# Side-chain recognition between a minibinder and sulfiredoxin

The target was sulfiredoxin: MLRTHTLPIDEVYVPVKRAKTLEAGKVEALANDILENGQTTPIRVRQGKGRYVLIEGYHRLEALRALGEETVTGFVVQARQH

The starting binder was: MEEELRALRALIRRFRRLRGFIAEVLRRGPGEETERRLRLYFRVFRVLFRAMRRVIRRIREELEQQQ

Computed backbone of the complex, before any changes:
Amino acid sequence: MLRTHTLPIDEVYVPVKRAKTLEAGKVEALANDILENGQTTPIRVRQGKGRYVLIEGYHRLEALRALGEETVTGFVVQARQH
Amino acid sequence: MEEELRALRALIRRFRRLRGFIAEVLRRGPGEETERRLRLYFRVFRVLFRAMRRVIRRIREELEQQQ
């Protein structure tokens, strides 16, 4: 199983294509759930050049950011091509 | 009561951070991205506001019960 890491939110880059998929209602629902239960599903990132690159969990990342968190729990995985 | 006060302080910190994000977006001026960000932040603001109201209600009820 992959180990989770505590990642600085500011070091997680969101690719432009994924940024277009942000739905405010989903972020609101996740923000409420996170506030009551904490983050329960890690995001997925890959190691990029000098920063992490988001693979999955965009709405969760944005909910944590909007709630004022500085860090996020995530899996650091290998890039799909390598 | 201590737990409720701790929860209230945490919510106030979160509210302050979100207010800062909203202020930053407003400084960028009008635009599609500004509008999108404001809708997002206002929805999260509602979440925080509801949570704060619940904690405040519990504190008020406890104070009334103590008399």
């Amino acid at each position: 199983m992959l180990r989770t890491h505590t990642l600085p939110i500011d070091e997680v880059y969101v690719p432009v294509k994924r940024a277009k998929t942000l739905e405010a209602g989903k972020v609101e629902a996740l923000a409420n759930d996170i506030l009551e239960n904490g983050q329960t599903t890690p995001i997925r990132v890959r190691q990029g050049k000098g920063r992490y690159v988001l693979i999955e969990g965009y709405h969760r990342l944005e909910a944590l950011r909007a709630l004022g968190e500085e860090t996020v729990t995530g899996f650091v995985v290998q890039a799909r091509q390598h | 009561m201590e737990e409720e006060l701790r929860a209230l302080r945490a919510l106030i910190r979160r509210f302050r951070r979100l207010r800062g994000f909203i202020a930053e977006v407003l400084r960028r001026g009008p635009g599609e991205e500004t509008e999108r960000r404001l809708r997002l932040y206002f929805r999260v603001f509602r979440v925080l506001f509801r949570a704060m109201r619940r904690v405040i209600r519990r504190i008020r009820e406890e104070l009334e019960q103590q008399q």

Nothing was measured in a laboratory: every structure and every outcome was a computed prediction.

## The G68 loop and the nonpolar face

The first variant combined L11->M and R17->N on the binder's first helix. The predicted verdict was a loss. Binder N17 kept the arginine's hydrogen bond to the backbone of target G68, but the shorter, neutral side chain gave up the packing and salt bridge with target E70. Position 11 had no steady contact in either form, making R17->N the likelier cause. The starting design remained the baseline.

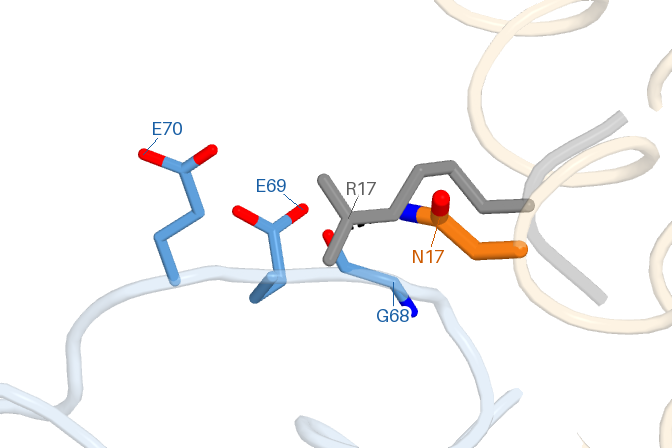
Binder R17->N beside target G68, E69 and E70, with the old side chain in gray, the new one in orange and target residues in blue. The close-ups each come from a single predicted structure, whose polar contacts are dashed; the text follows the consensus of the predictions, so the two can differ.

When it came to L40->I and L48->I on the second helix, predicted binding improved. Binder I40 still lay against target A24 and V27 and also reached L22, while binder I48 stayed on target L67. Elsewhere, binder L18 met target A66 and binder V47 met target A31. Isoleucine branches closer to the backbone than leucine, a shape that may have suited this nonpolar surface. Both replacements entered the baseline.

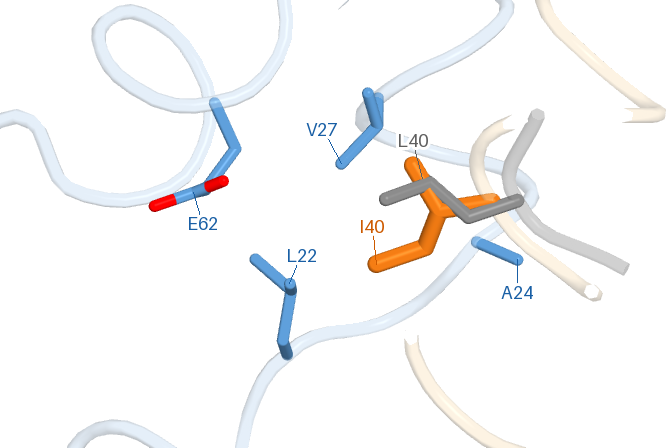
Binder L40->I beside target L22, A24, V27 and E62.

## Charged partners along both helices

The variant with L11->K and R43->A was predicted to be about level with the baseline. Binder A43 still touched target E28 but lost the salt bridge to it and the contacts with target A24 and G25. Binder R50 formed a bridge to E28 instead, possibly compensating. Position 11 lost only a glancing contact with target L35. Neither replacement was kept.

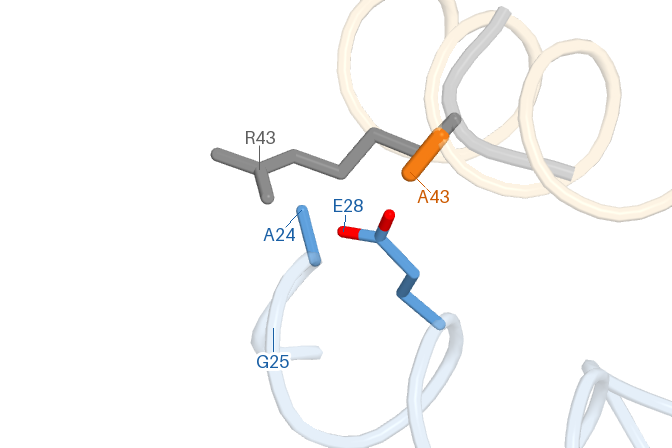
Binder R43->A beside target A24, G25 and E28.

With R14->F and R17->E, the modelled strength of the interaction was essentially undisturbed. The binder lost its salt bridges to target E69 and E70 and its hydrogen bonds to the backbone of L67 and G68. Binder F14 only grazed the target, and binder E17 lay against target R65. Meanwhile, binder R6 gained hydrogen bonds to the backbone of target L35 and E36, which may have offset these losses. The baseline stood.

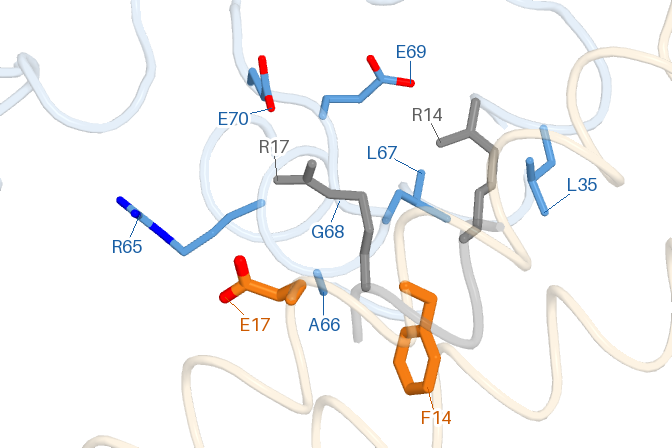
Binder R17->E and R14->F beside target L35, R65, A66, L67, G68, E69 and E70.

For R37->Q and R54->K, the computed verdict was a gain. Binder R37 had sat near another positive charge, target R65, whereas neutral Q37 formed a hydrogen bond to target E62. Binder K54 preserved the salt bridge to target E36, and binder R36 gained a hydrogen bond to the backbone of target A19. Relief of repulsion was a plausible explanation, although neither replacement was tested alone. Both were carried forward.

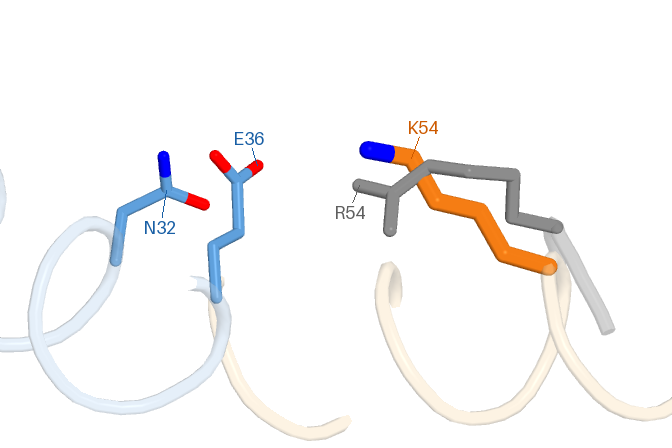
Binder R54->K beside target N32 and E36.

As for R43->K and R46->K, predicted binding stayed about where it was. Binder K46 maintained a salt bridge to target E28, while binder K43 lost its bridge and rested against target A24 and E28. As with the earlier alanine, a bridge from position 43 appeared dispensable when another basic residue paired with that glutamate. The baseline kept its arginines.

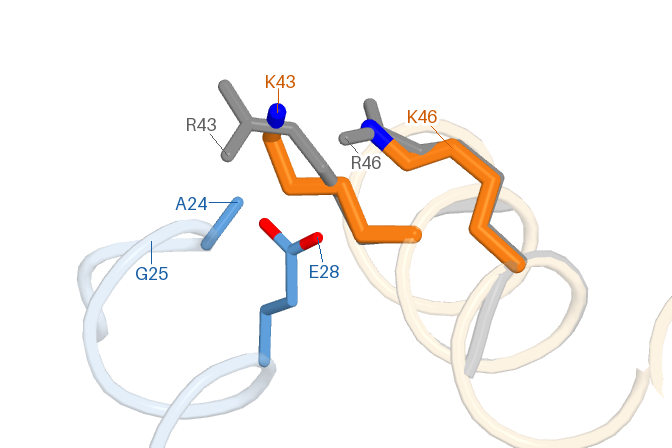
Binder R43->K and R46->K beside target A24, G25 and E28.

## The surfaces around K20 and A66

A variant carrying E35->D and R36->L was all but indistinguishable from the baseline in the prediction. Binder position 35 made no lasting contact with either acid in place. Binder L36 exchanged the arginine's hold on target A19 and K20 for contact with target L22, so nonpolar packing may have made up for a lost hydrogen bond. The pair was not adopted.

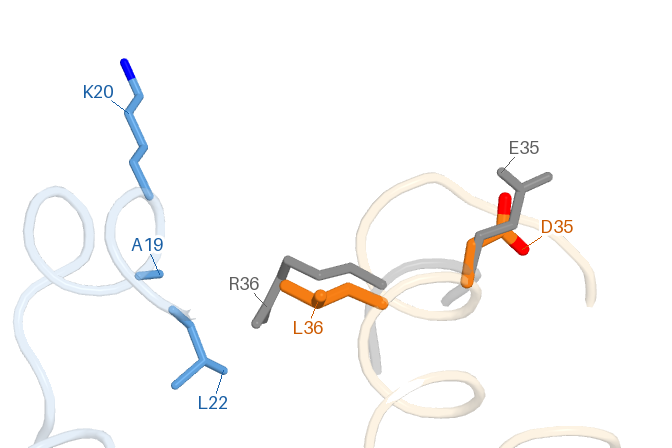
Binder R36->L and E35->D beside target A19, K20 and L22.

With R17->Q, L18->F, R50->F and K54->G together, the predicted interaction was severely undermined. The binder could not be placed reliably on the target, so its new contacts were unknown. The replacements removed the charges that had paired with target E70 and E36, enlarged the residue on target A66, and put a flexible glycine into a helix. Any of these could have contributed, and all were discarded.

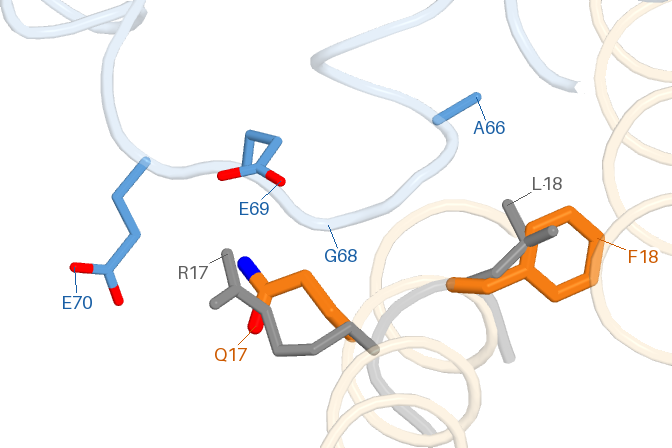
Binder R17->Q and L18->F with target A66, G68, E69 and E70.

The next variant combined R36->H, I40->A, R43->T and I48->Y. The predicted verdict was a loss. Binder H36 lacked the hydrogen bond to target A19, and binder T43 lacked the bridge to target E28, though binder A40 still touched target L22, A24 and V27. Binder Y48 added hydrogen bonds to the backbone of target A66 and L67, but its neighbors V44 and V47 lost contact with target L67 and L35, respectively. The new bonds may not have repaid the disturbed packing. The baseline was retained.

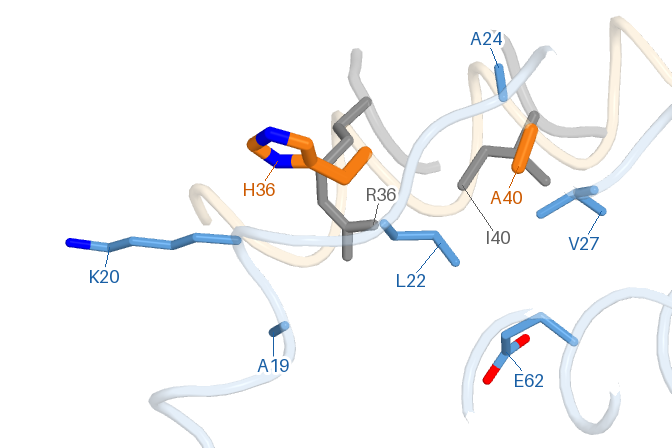
Binder I40->A and R36->H beside target A19, K20, L22, A24, V27 and E62.

When it came to L18->T and Q37->D, predicted binding became far worse. Binder T18 formed a hydrogen bond to the backbone of target A66 in place of leucine's packing. Binder D37 lost the hydrogen bond to target E62, and binder R36 lost its bond to target A19. Reduced nonpolar cover and an acid ill suited to partnering glutamate were both plausible causes. Neither replacement was kept.

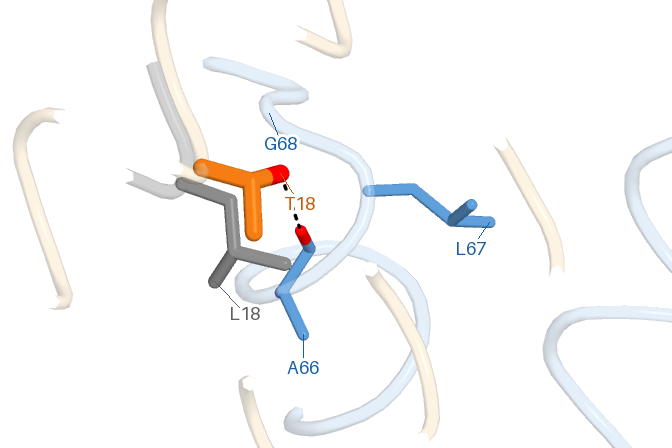
Binder L18->T beside target A66, L67 and G68.

The variant with E33->D, Q37->R, R39->E and V44->T was expected to bind more loosely than the baseline. Binder R37 formed a salt bridge with target E62 but again sat near target R65. Binder T44 lost target A31 and brought a hydroxyl to the nonpolar patch at A66 and L67. Repulsion and misplaced polarity seemed likelier causes than the small contact changes at binder positions 33 and 39. The variant was set aside.

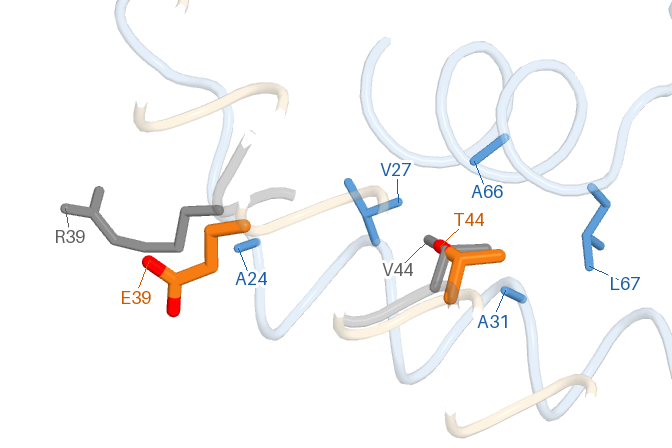
Binder V44->T and R39->E beside target A24, V27, A31, A66 and L67.

Due to E33->Y and R36->F, the modelled interaction was weakened. Binder Y33 spread over target V16, A19 and K20, while binder F36 moved to target L22 and lost the hydrogen bond to A19. Leucine had made the same exchange at position 36 without evident cost, so the contacts did not readily explain this result. The baseline was unchanged.

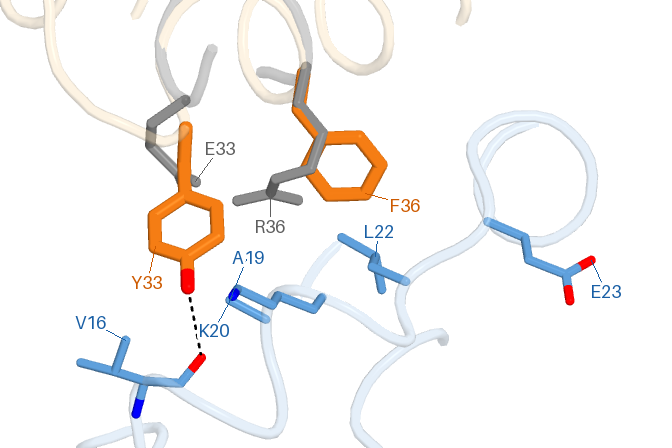
Binder R36->F and E33->Y beside target V16, A19, K20, L22 and E23.

For L18->W and R39->W, the computed verdict was a large loss. Binder W18 only brushed target A66, where leucine had been well seated. Binder position 39 skimmed target A24 both before and after. This pointed to position 18, where the broad indole ring may have fitted poorly. Both tryptophans were dropped.

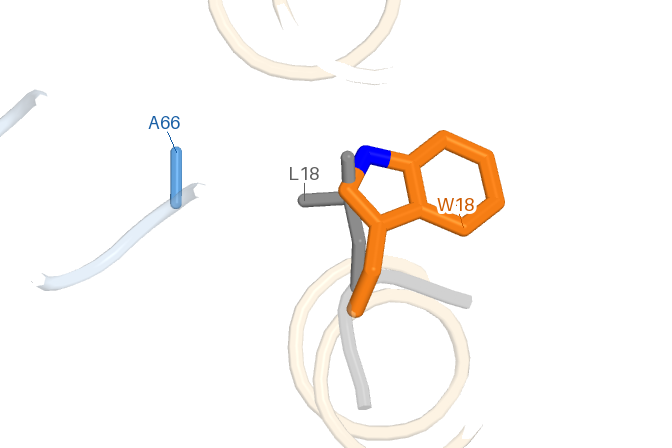
Binder L18->W beside target A66.

## The target helix from E28 to L35

As for R17->K, R28->M, T34->S and V47->A, predicted binding improved. Binder K17 preserved the links to target G68 and E70, and binder positions 28 and 34 remained without steady contacts. The small binder A47 touched only target A31 and N32, where valine had also reached E28 and L35. Binder F21 gained packing against target A66, as did binder R46 against target E28. Less bulk at position 47 may have let these residues settle, though its effect was not isolated. All four replacements joined the baseline.

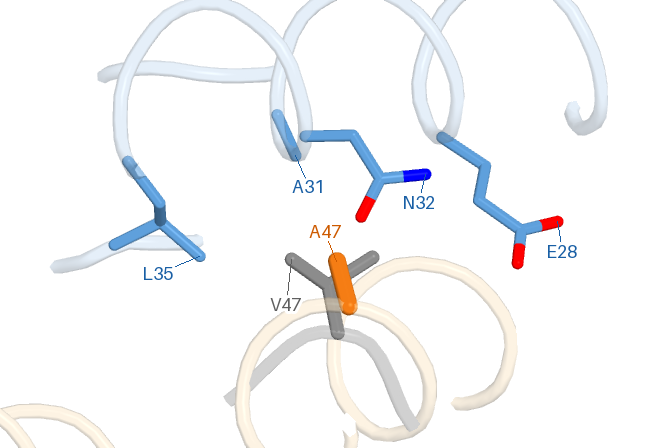
Binder V47->A beside target E28, A31, N32 and L35.

The variant with F21->N and A47->I was predicted to bind far more loosely than this baseline. Binder N21 traded packing against target A66 for a hydrogen bond to the backbone of target R65. Binder I47 reached target E28 but left A31, and binder Q37 and I40 both lost target E62. Removing the ring, adding bulk at position 47, or both may have shifted the helices on the target. The pair was rejected.

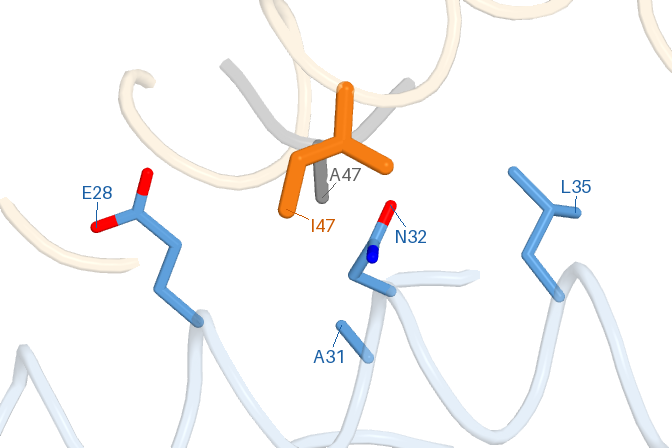
Binder A47->I beside target E28, A31, N32 and L35.

With F21->L and A47->E, the predicted interaction was undermined. Binder L21 made only marginal contact with target R65 and A66, and binder E47 placed a negative charge near target E28. The contacts with target E62 again disappeared. Repulsion and thinner packing could each have played a part, and the baseline stood.

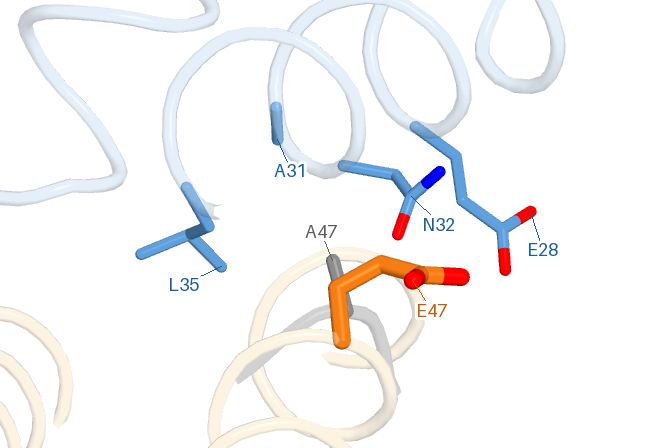
Binder A47->E beside target E28, A31, N32 and L35.

## The interface as a whole

The best design carried R17->K, R28->M, T34->S, R37->Q, L40->I, V47->A, L48->I and R54->K. It was predicted to bind far better than the starting design, and its interface was modelled with confidence.

Its sequence was: MEEELRALRALIRRFRKLRGFIAEVLRMGPGEESERQLRIYFRVFRAIFRAMRKVIRRIREELEQQQ

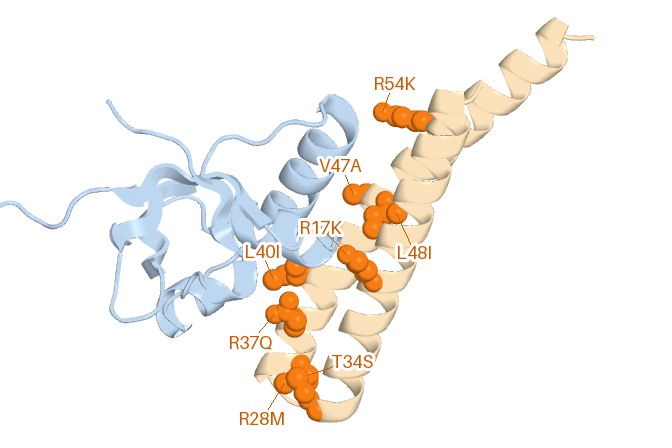
The final complex, with the target in pale blue, the binder in pale orange and side chains that differ from the start as orange spheres.

The predictions favored a nonpolar center with carefully sized side chains. Binder L18, F21 and Y41 covered target A66, binder I40 lay on target L22, A24 and V27, and binder V44 and I48 met target L67. A small alanine at binder position 47 faced target A31 and N32.

Around that center, the favored design paired binder R14, K17, R46 and K54 with target E69, E70, E28 and E36, respectively. Binder position 37 was best served by a neutral hydrogen-bonding glutamine, probably because target E62 lay near R65. These polar contacts allowed some latitude, since certain replacements at binder positions 14, 17, 36 and 43 removed bonds at no clear predicted cost.

Because replacements always came in groups, each preference remained an inference. On that footing, the predictions argued against aromatic or polar residues at binder position 18, loss of the ring at 21, either charge at 37, a polar group at 44, and bulk or negative charge at 47. Variants that gained hydrogen bonds to the target backbone while giving up central nonpolar packing repeatedly fared worse.